# A minibinder against a bacterial PIN-like protein

Our target was a bacterial PIN-like protein of the DUF5615 family, and the sequence used may represent just one domain of it.

Target sequence: MLRFLIDENLPSRFAPWQGEAFEHVLTVGPGWSDDEVWTYAKAKGLVIVTKDADFSDRLMLDGPPPKVVHLRVGNLRLKALRAFISTVWPSVVASLESASLVDVFSDRIETVD

The site ran from an acidic helix with exposed hydrophobic side chains, across the neighboring strands, to a patch formed by other helices. Against it we had a 78-residue minibinder with two helices and a short strand.

Starting design: QREEERERRERRRRRWRRRIRRKFARRFRRLLRRFLLARRRGGNREEIIYYAAKLIRLLISFARFLKMEDNRRVLYIQ

The predicted pose of the binder on its target:
Amino acid sequence: MLRFLIDENLPSRFAPWQGEAFEHVLTVGPGWSDDEVWTYAKAKGLVIVTKDADFSDRLMLDGPPPKVVHLRVGNLRLKALRAFISTVWPSVVASLESASLVDVFSDRIETVD
Amino acid sequence: QREEERERRERRRRRWRRRIRRKFARRFRRLLRRFLLARRRGGNREEIIYYAAKLIRLLISFARFLKMEDNRRVLYIQ
Repeated sequence: MLRFLIDENLPSRFAPWQGEAFEHVLTVGPGWSDDEVWTYAKAKGLVIVTKDADFSDRLMLDGPPPKVVHLRVGNLRLKALRAFISTVWPSVVASLESASLVDVFSDRIETVD
Repeated sequence: QREEERERRERRRRRWRRRIRRKFARRFRRLLRRFLLARRRGGNREEIIYYAAKLIRLLISFARFLKMEDNRRVLYIQ
């Protein structure tokens, strides 16, 4: 079962990301640097979900684990984000079976194995 | 229009590739220097192996990065 670490810039009380599969940086490591987030995700086998290019860049240099979901959508209001994530999340999960990087755009998902 | 979106995607990918290549080059030079210094000083075998492993891992990551456009897949959301 995939488990996720949601980056601090994303909502923490967010219906699509509730349950045992999800941890949030603001809960487990308030004030963590990107290096601390990366190290924790690697140690715990968590997939990082982020809006920052720094994690996807680091994935290229350091390799998986961890895998990265890079949300490349604009600044959506919470209601719109909830609807979008609920719609796309099954495809994200399916893609992570083989991909180490999943780039999520408003109209498409791009994956890199 | 679709042509404009394709051009934006291509420019984004070019900038991204250039950024990543620079980061690889910088890290490679740093690791290579540390490896060579460890060898030259009659250094600790563990330190030499450590930097050699890091260099190999970085080269594997770079090879993977070079193949990424061939492996990049697109799934449209509708």

A script chose the swaps, and each candidate was built on the running best and compared with it. Every structure and effect described here came from computational prediction, and none was measured.

## The first helix and the strand

We began with Phe24→Val + Arg73→Tyr, and the predicted result was impaired binding. In the binder's first helix, Phe24 had rested against target Leu61, which the shorter valine hardly reached. On the binder's strand, Tyr73 kept arginine's backbone hydrogen bond to target Thr111. Lost packing was a plausible cause, though the swaps were not tested apart.

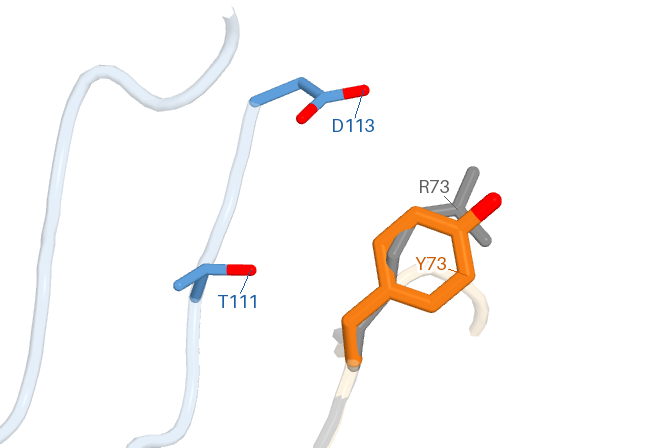
Arg73→Tyr beside target Thr111 and Asp113, with the old side chain in gray, the new one in orange and target residues in blue. The close-ups each come from a single predicted structure, whose polar contacts are dashed; the text follows the consensus of the predictions, so the two can differ.

Modeling suggested that, upon Lys23→Gln, the binder retained its affinity. Lys23, in the first helix, had formed a salt bridge with target Asp57 while lying against Leu61. Glutamine kept that packing and offered Asp57 a hydrogen bond, so a neutral polar group apparently sufficed. The running best kept its lysine.

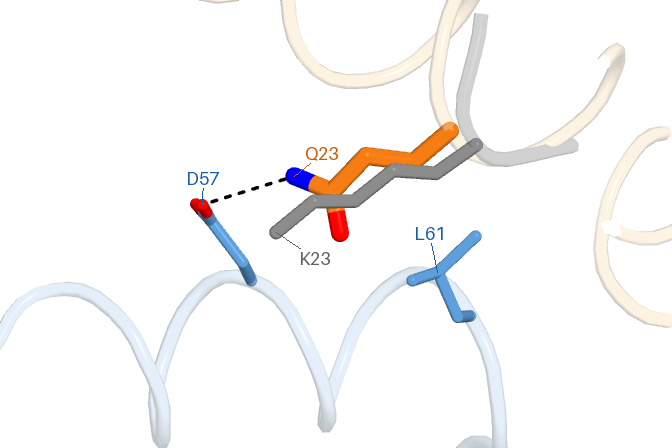
Lys23→Gln with target Asp57 and Leu61.

## The second helix and the tail

The candidate Ser61→Ile + Tyr76→Gln showed a predicted loss of affinity. Ser61, in the binder's second helix, had hydrogen-bonded to the backbone of target Leu61, whereas isoleucine could only pack against that residue. On the strand, Tyr76 had lain against target Arg108, which glutamine merely grazed. Either loss could have mattered.

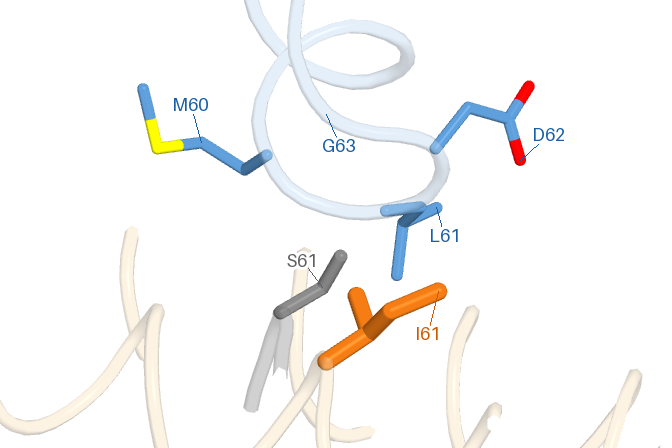
Ser61→Ile with target Met60, Leu61, Asp62 and Gly63.

With Leu58→Val + Ile77→Leu, the candidate was predicted to bind more strongly, and it became the running best. In the second helix, Leu58 had only brushed target Leu61, and valine made no lasting contact. In the binder's tail, Leu77 did what isoleucine had done, packing against target Phe84, Val88, Asp107, Arg108 and Ile109 and pairing with the Asp107 backbone. These contacts did not explain the gain, and neither swap could be credited alone.

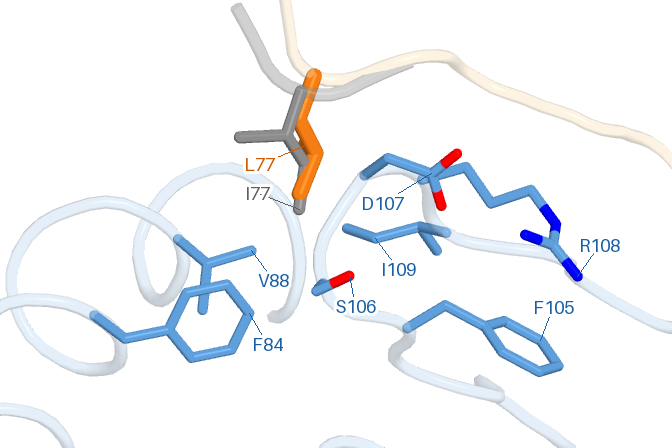
Ile77→Leu among target Phe84, Val88 and the stretch from Phe105 to Ile109.

## Along the first helix

Once Lys23→Tyr was made, the modeled interaction was severely undermined. Lysine's salt bridge to target Asp57 and its packing on Leu61 both disappeared, and tyrosine found no stable partner. Binder Ile20 also lost touch with target Met60. The rigid ring probably could not fit where a flexible chain had.

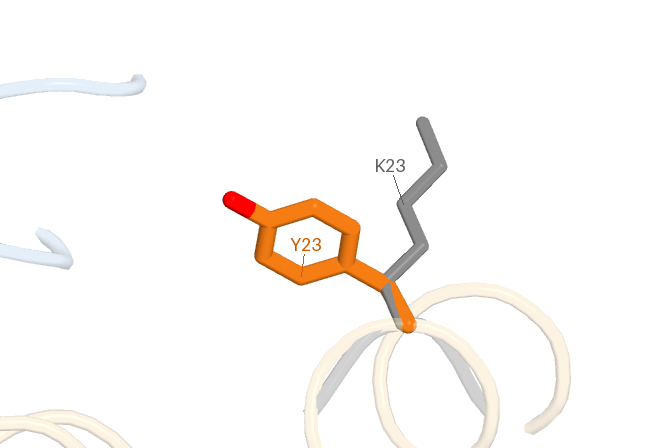
Lys23→Tyr, with the old binder laid onto the new pose and no target residue close enough to draw.

Next the binder was changed by Arg12→Phe, and predicted binding was enhanced. This first-helix arginine had touched target Phe105 and formed a salt bridge with Glu110, but it also sat near the target's positive Arg72 and Arg108. Phenylalanine packed against target Arg72, Phe105 and Glu110. Removing repulsion while adding a flat packing surface seemingly outweighed the lost salt bridge, and the swap was carried forward.

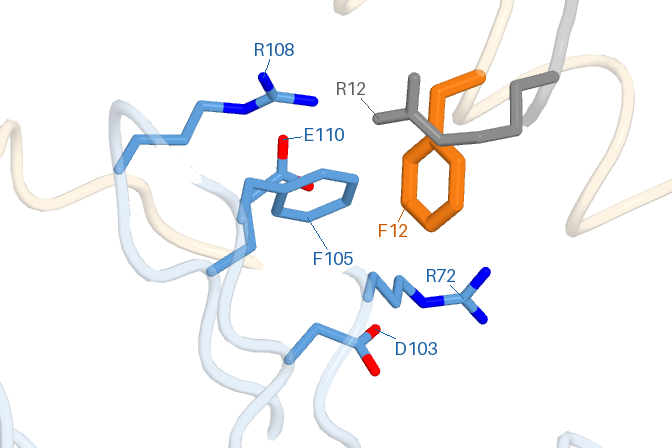
Arg12→Phe with target Arg72, Asp103, Phe105, Arg108 and Glu110.

## The strand and its approach

Upon Phe24→Leu + Arg72→Val, modeling suggested that the binder lost affinity. Phe24 had covered target Met60 and Leu61, while leucine reached only Leu61. The binder's own Arg72, in the loop before its strand, had formed salt bridges with target Asp103 and Glu110 and packed on Val112. Valine escaped the repulsion from the target's Arg72 but gave up those bridges and most of the packing. The two swaps' effects could not be separated.

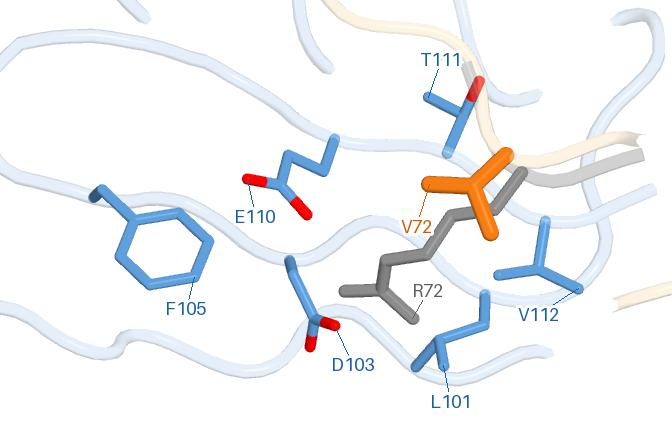
Binder Arg72→Val with target Leu101, Asp103, Phe105, Glu110, Thr111 and Val112.

For Val74→Tyr, predicted affinity was on a par with the running best. On the binder's strand, valine had packed against target Arg108 and Glu110, whereas tyrosine only skimmed Ile109 and Glu110. Binder Arg19 and Tyr76 picked up packing on target Asp57 and Asp107, respectively, which may have compensated. The swap was not kept.

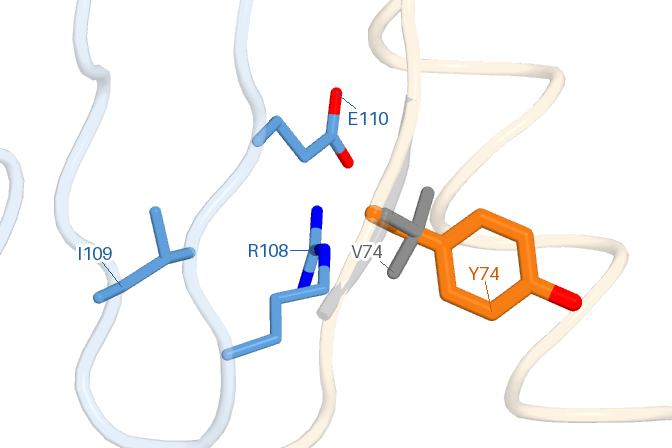
Val74→Tyr with target Arg108, Ile109 and Glu110.

The Val74→His candidate was predicted to bind about as strongly as the running best. Histidine likewise traded valine's packing for a light touch on target Ile109 and Glu110, and binder Tyr76 again settled against Asp107. This side chain seemed to contribute little, and valine stayed.

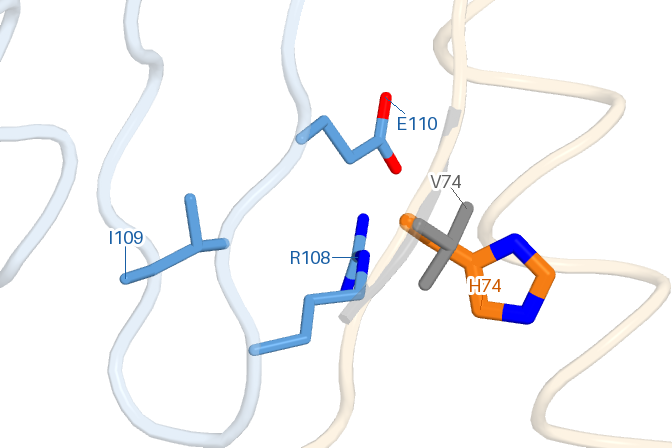
Val74→His with target Arg108, Ile109 and Glu110.

## Facing the target's acidic helix

Once Lys23→Ile was made, predicted binding was drastically weakened. Lysine had lain along target Asp57 and Leu61 with its charge on the aspartate. With isoleucine, no reliable binding arrangement emerged, so there were no new contacts to read. Taken with glutamine and tyrosine, this suggested that the position needed a slender, flexible side chain with a polar tip.

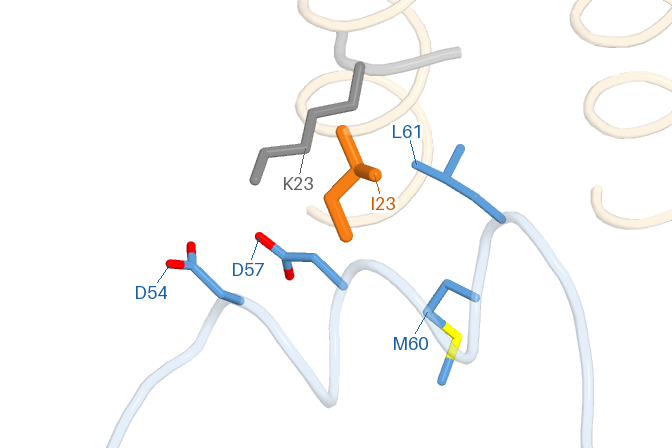
Lys23→Ile with target Asp54, Asp57, Met60 and Leu61.

The binder was then changed by Phe65→Met + Val74→His, with no net effect on predicted binding. In the second helix, methionine packed on target Met60 as phenylalanine had, while His74 again made only glancing contact with the target's strand. Since histidine alone had been neutral, methionine appeared to be an adequate substitute. Neither swap was retained.

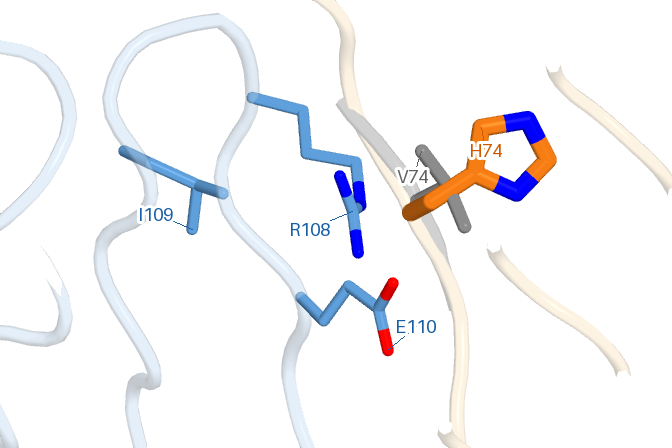
Val74→His with target Arg108, Ile109 and Glu110.

Modeling suggested that Ser61→Val cost the binder affinity. In the running best, serine only lightly touched target Met60 and Leu61. Valine packed on Leu61, but nearby binder Arg64 lost its hydrogen bonds to the backbone of both residues. A branched, nonpolar side chain may have disturbed that polar arrangement, which would also fit the earlier candidate carrying isoleucine here.

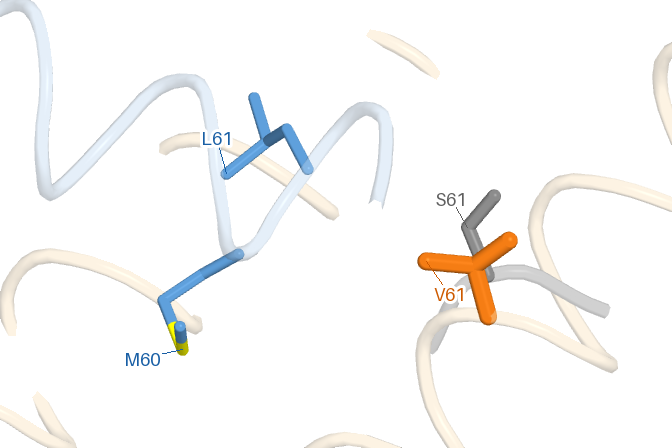
Ser61→Val with target Met60 and Leu61.

Ser61→Asn left predicted affinity essentially level. Where serine had made slight contact, asparagine packed against target Leu61 and hydrogen-bonded to its backbone. Some extra bulk was apparently acceptable when it was polar. With no gain, serine remained.

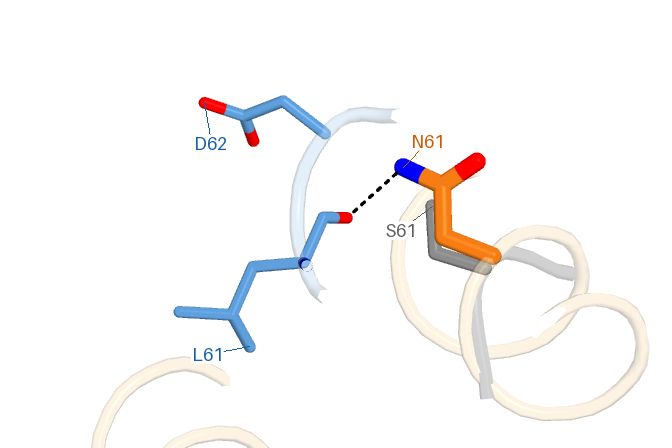
Ser61→Asn with target Leu61 and Asp62.

## Hydrophobic contacts across the site

The Leu77→Tyr candidate was expected to bind about as well as the running best. In the tail, tyrosine kept leucine's packing partners, including target Phe84 and Val88, and added Ser106. It lost the backbone pairing with Asp107 but hydrogen-bonded to the backbone of Phe105 and Arg108. The exchange seemed to be an even one, and leucine was kept.

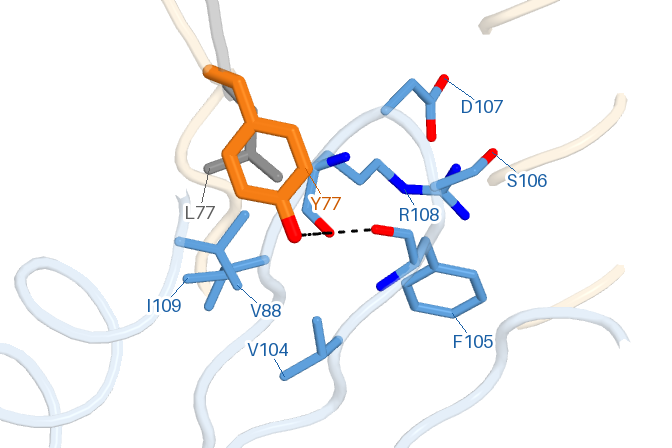
Leu77→Tyr with target Val88 and the stretch from Val104 to Ile109.

Once Phe12→Leu was made, the predicted interaction weakened. The first-helix ring had lain against target Arg72, Phe105 and Glu110, but leucine held no consistent contact. Leucine was also uncharged, so phenylalanine's advantage probably involved its reach and flat face as well as the removal of repulsion.

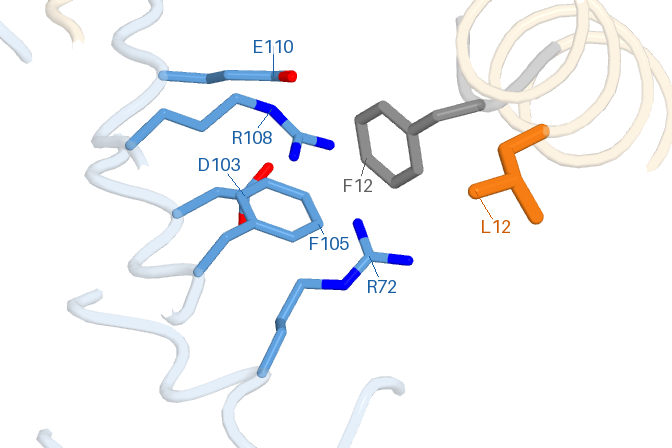
Phe12→Leu with target Arg72, Asp103, Phe105, Arg108 and Glu110.

The binder was changed by Phe65→Tyr, and stronger binding was predicted, making this the running best. Both rings packed from the second helix onto target Met60, and the added hydroxyl showed no hydrogen bond to the target. Elsewhere, binder Arg19 packed on target Asp57 and no longer sat near the target's Arg72, while binder Arg64 gained contact with target Gly63. The benefit may therefore have been indirect.

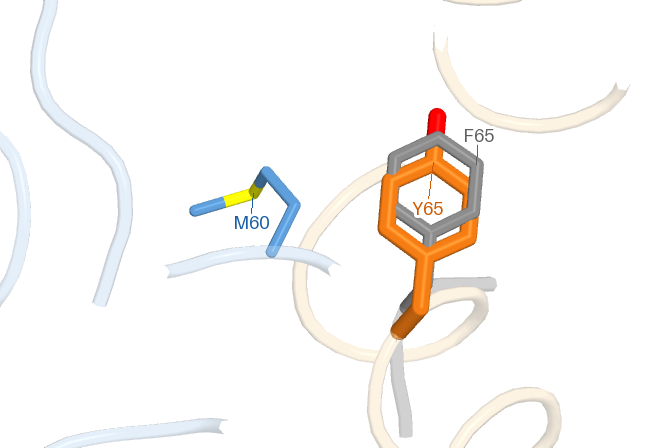
Phe65→Tyr with target Met60.

## The whole interface

That candidate was the best overall, carrying Arg12→Phe + Leu58→Val + Phe65→Tyr + Ile77→Leu. It was predicted to bind far better than the starting design, and its interface was modeled with confidence.

Final design: QREEERERRERFRRRWRRRIRRKFARRFRRLLRRFLLARRRGGNREEIIYYAAKLIRVLISFARYLKMEDNRRVLYLQ

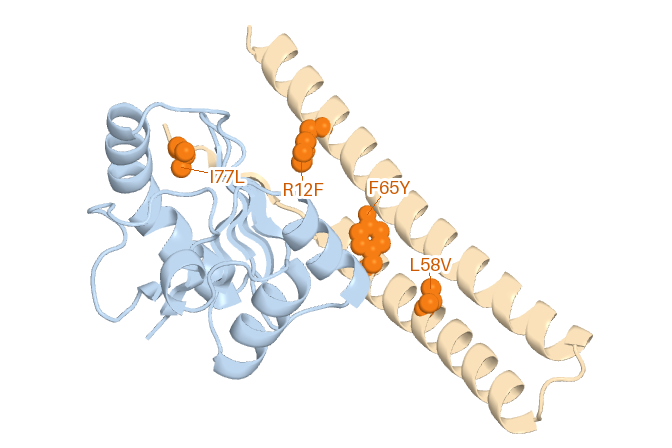
The final complex, with the target in pale blue, the binder in pale orange and the side chains that differ from the start as orange spheres.

So what did this target want? At its acidic helix, the predictions favored a flexible, polar-tipped residue at binder position 23, lysine or glutamine, facing target Asp57. Around it, binder Trp16, Ile20, Phe24 and Tyr65 covered target Met60, with Phe24 also reaching Leu61. Serine or asparagine suited binder position 61, close to where Arg64 held the target's backbone.

Across the target's strands, the predictions favored an aromatic ring at binder position 12, against target Arg72 and Phe105. Binder Arg73 and Leu75 paired with the target through their backbones, while position 74 tolerated varied side chains. At position 77, leucine or tyrosine served against target Phe84 and Val88.

The clearest things to avoid, by these predictions, were tyrosine or isoleucine at binder position 23, followed by branched hydrophobic residues at 61 and arginine or leucine at 12. Shrinking binder Phe24, Arg72 or Tyr76 also looked unfavorable, though that evidence came only from paired swaps.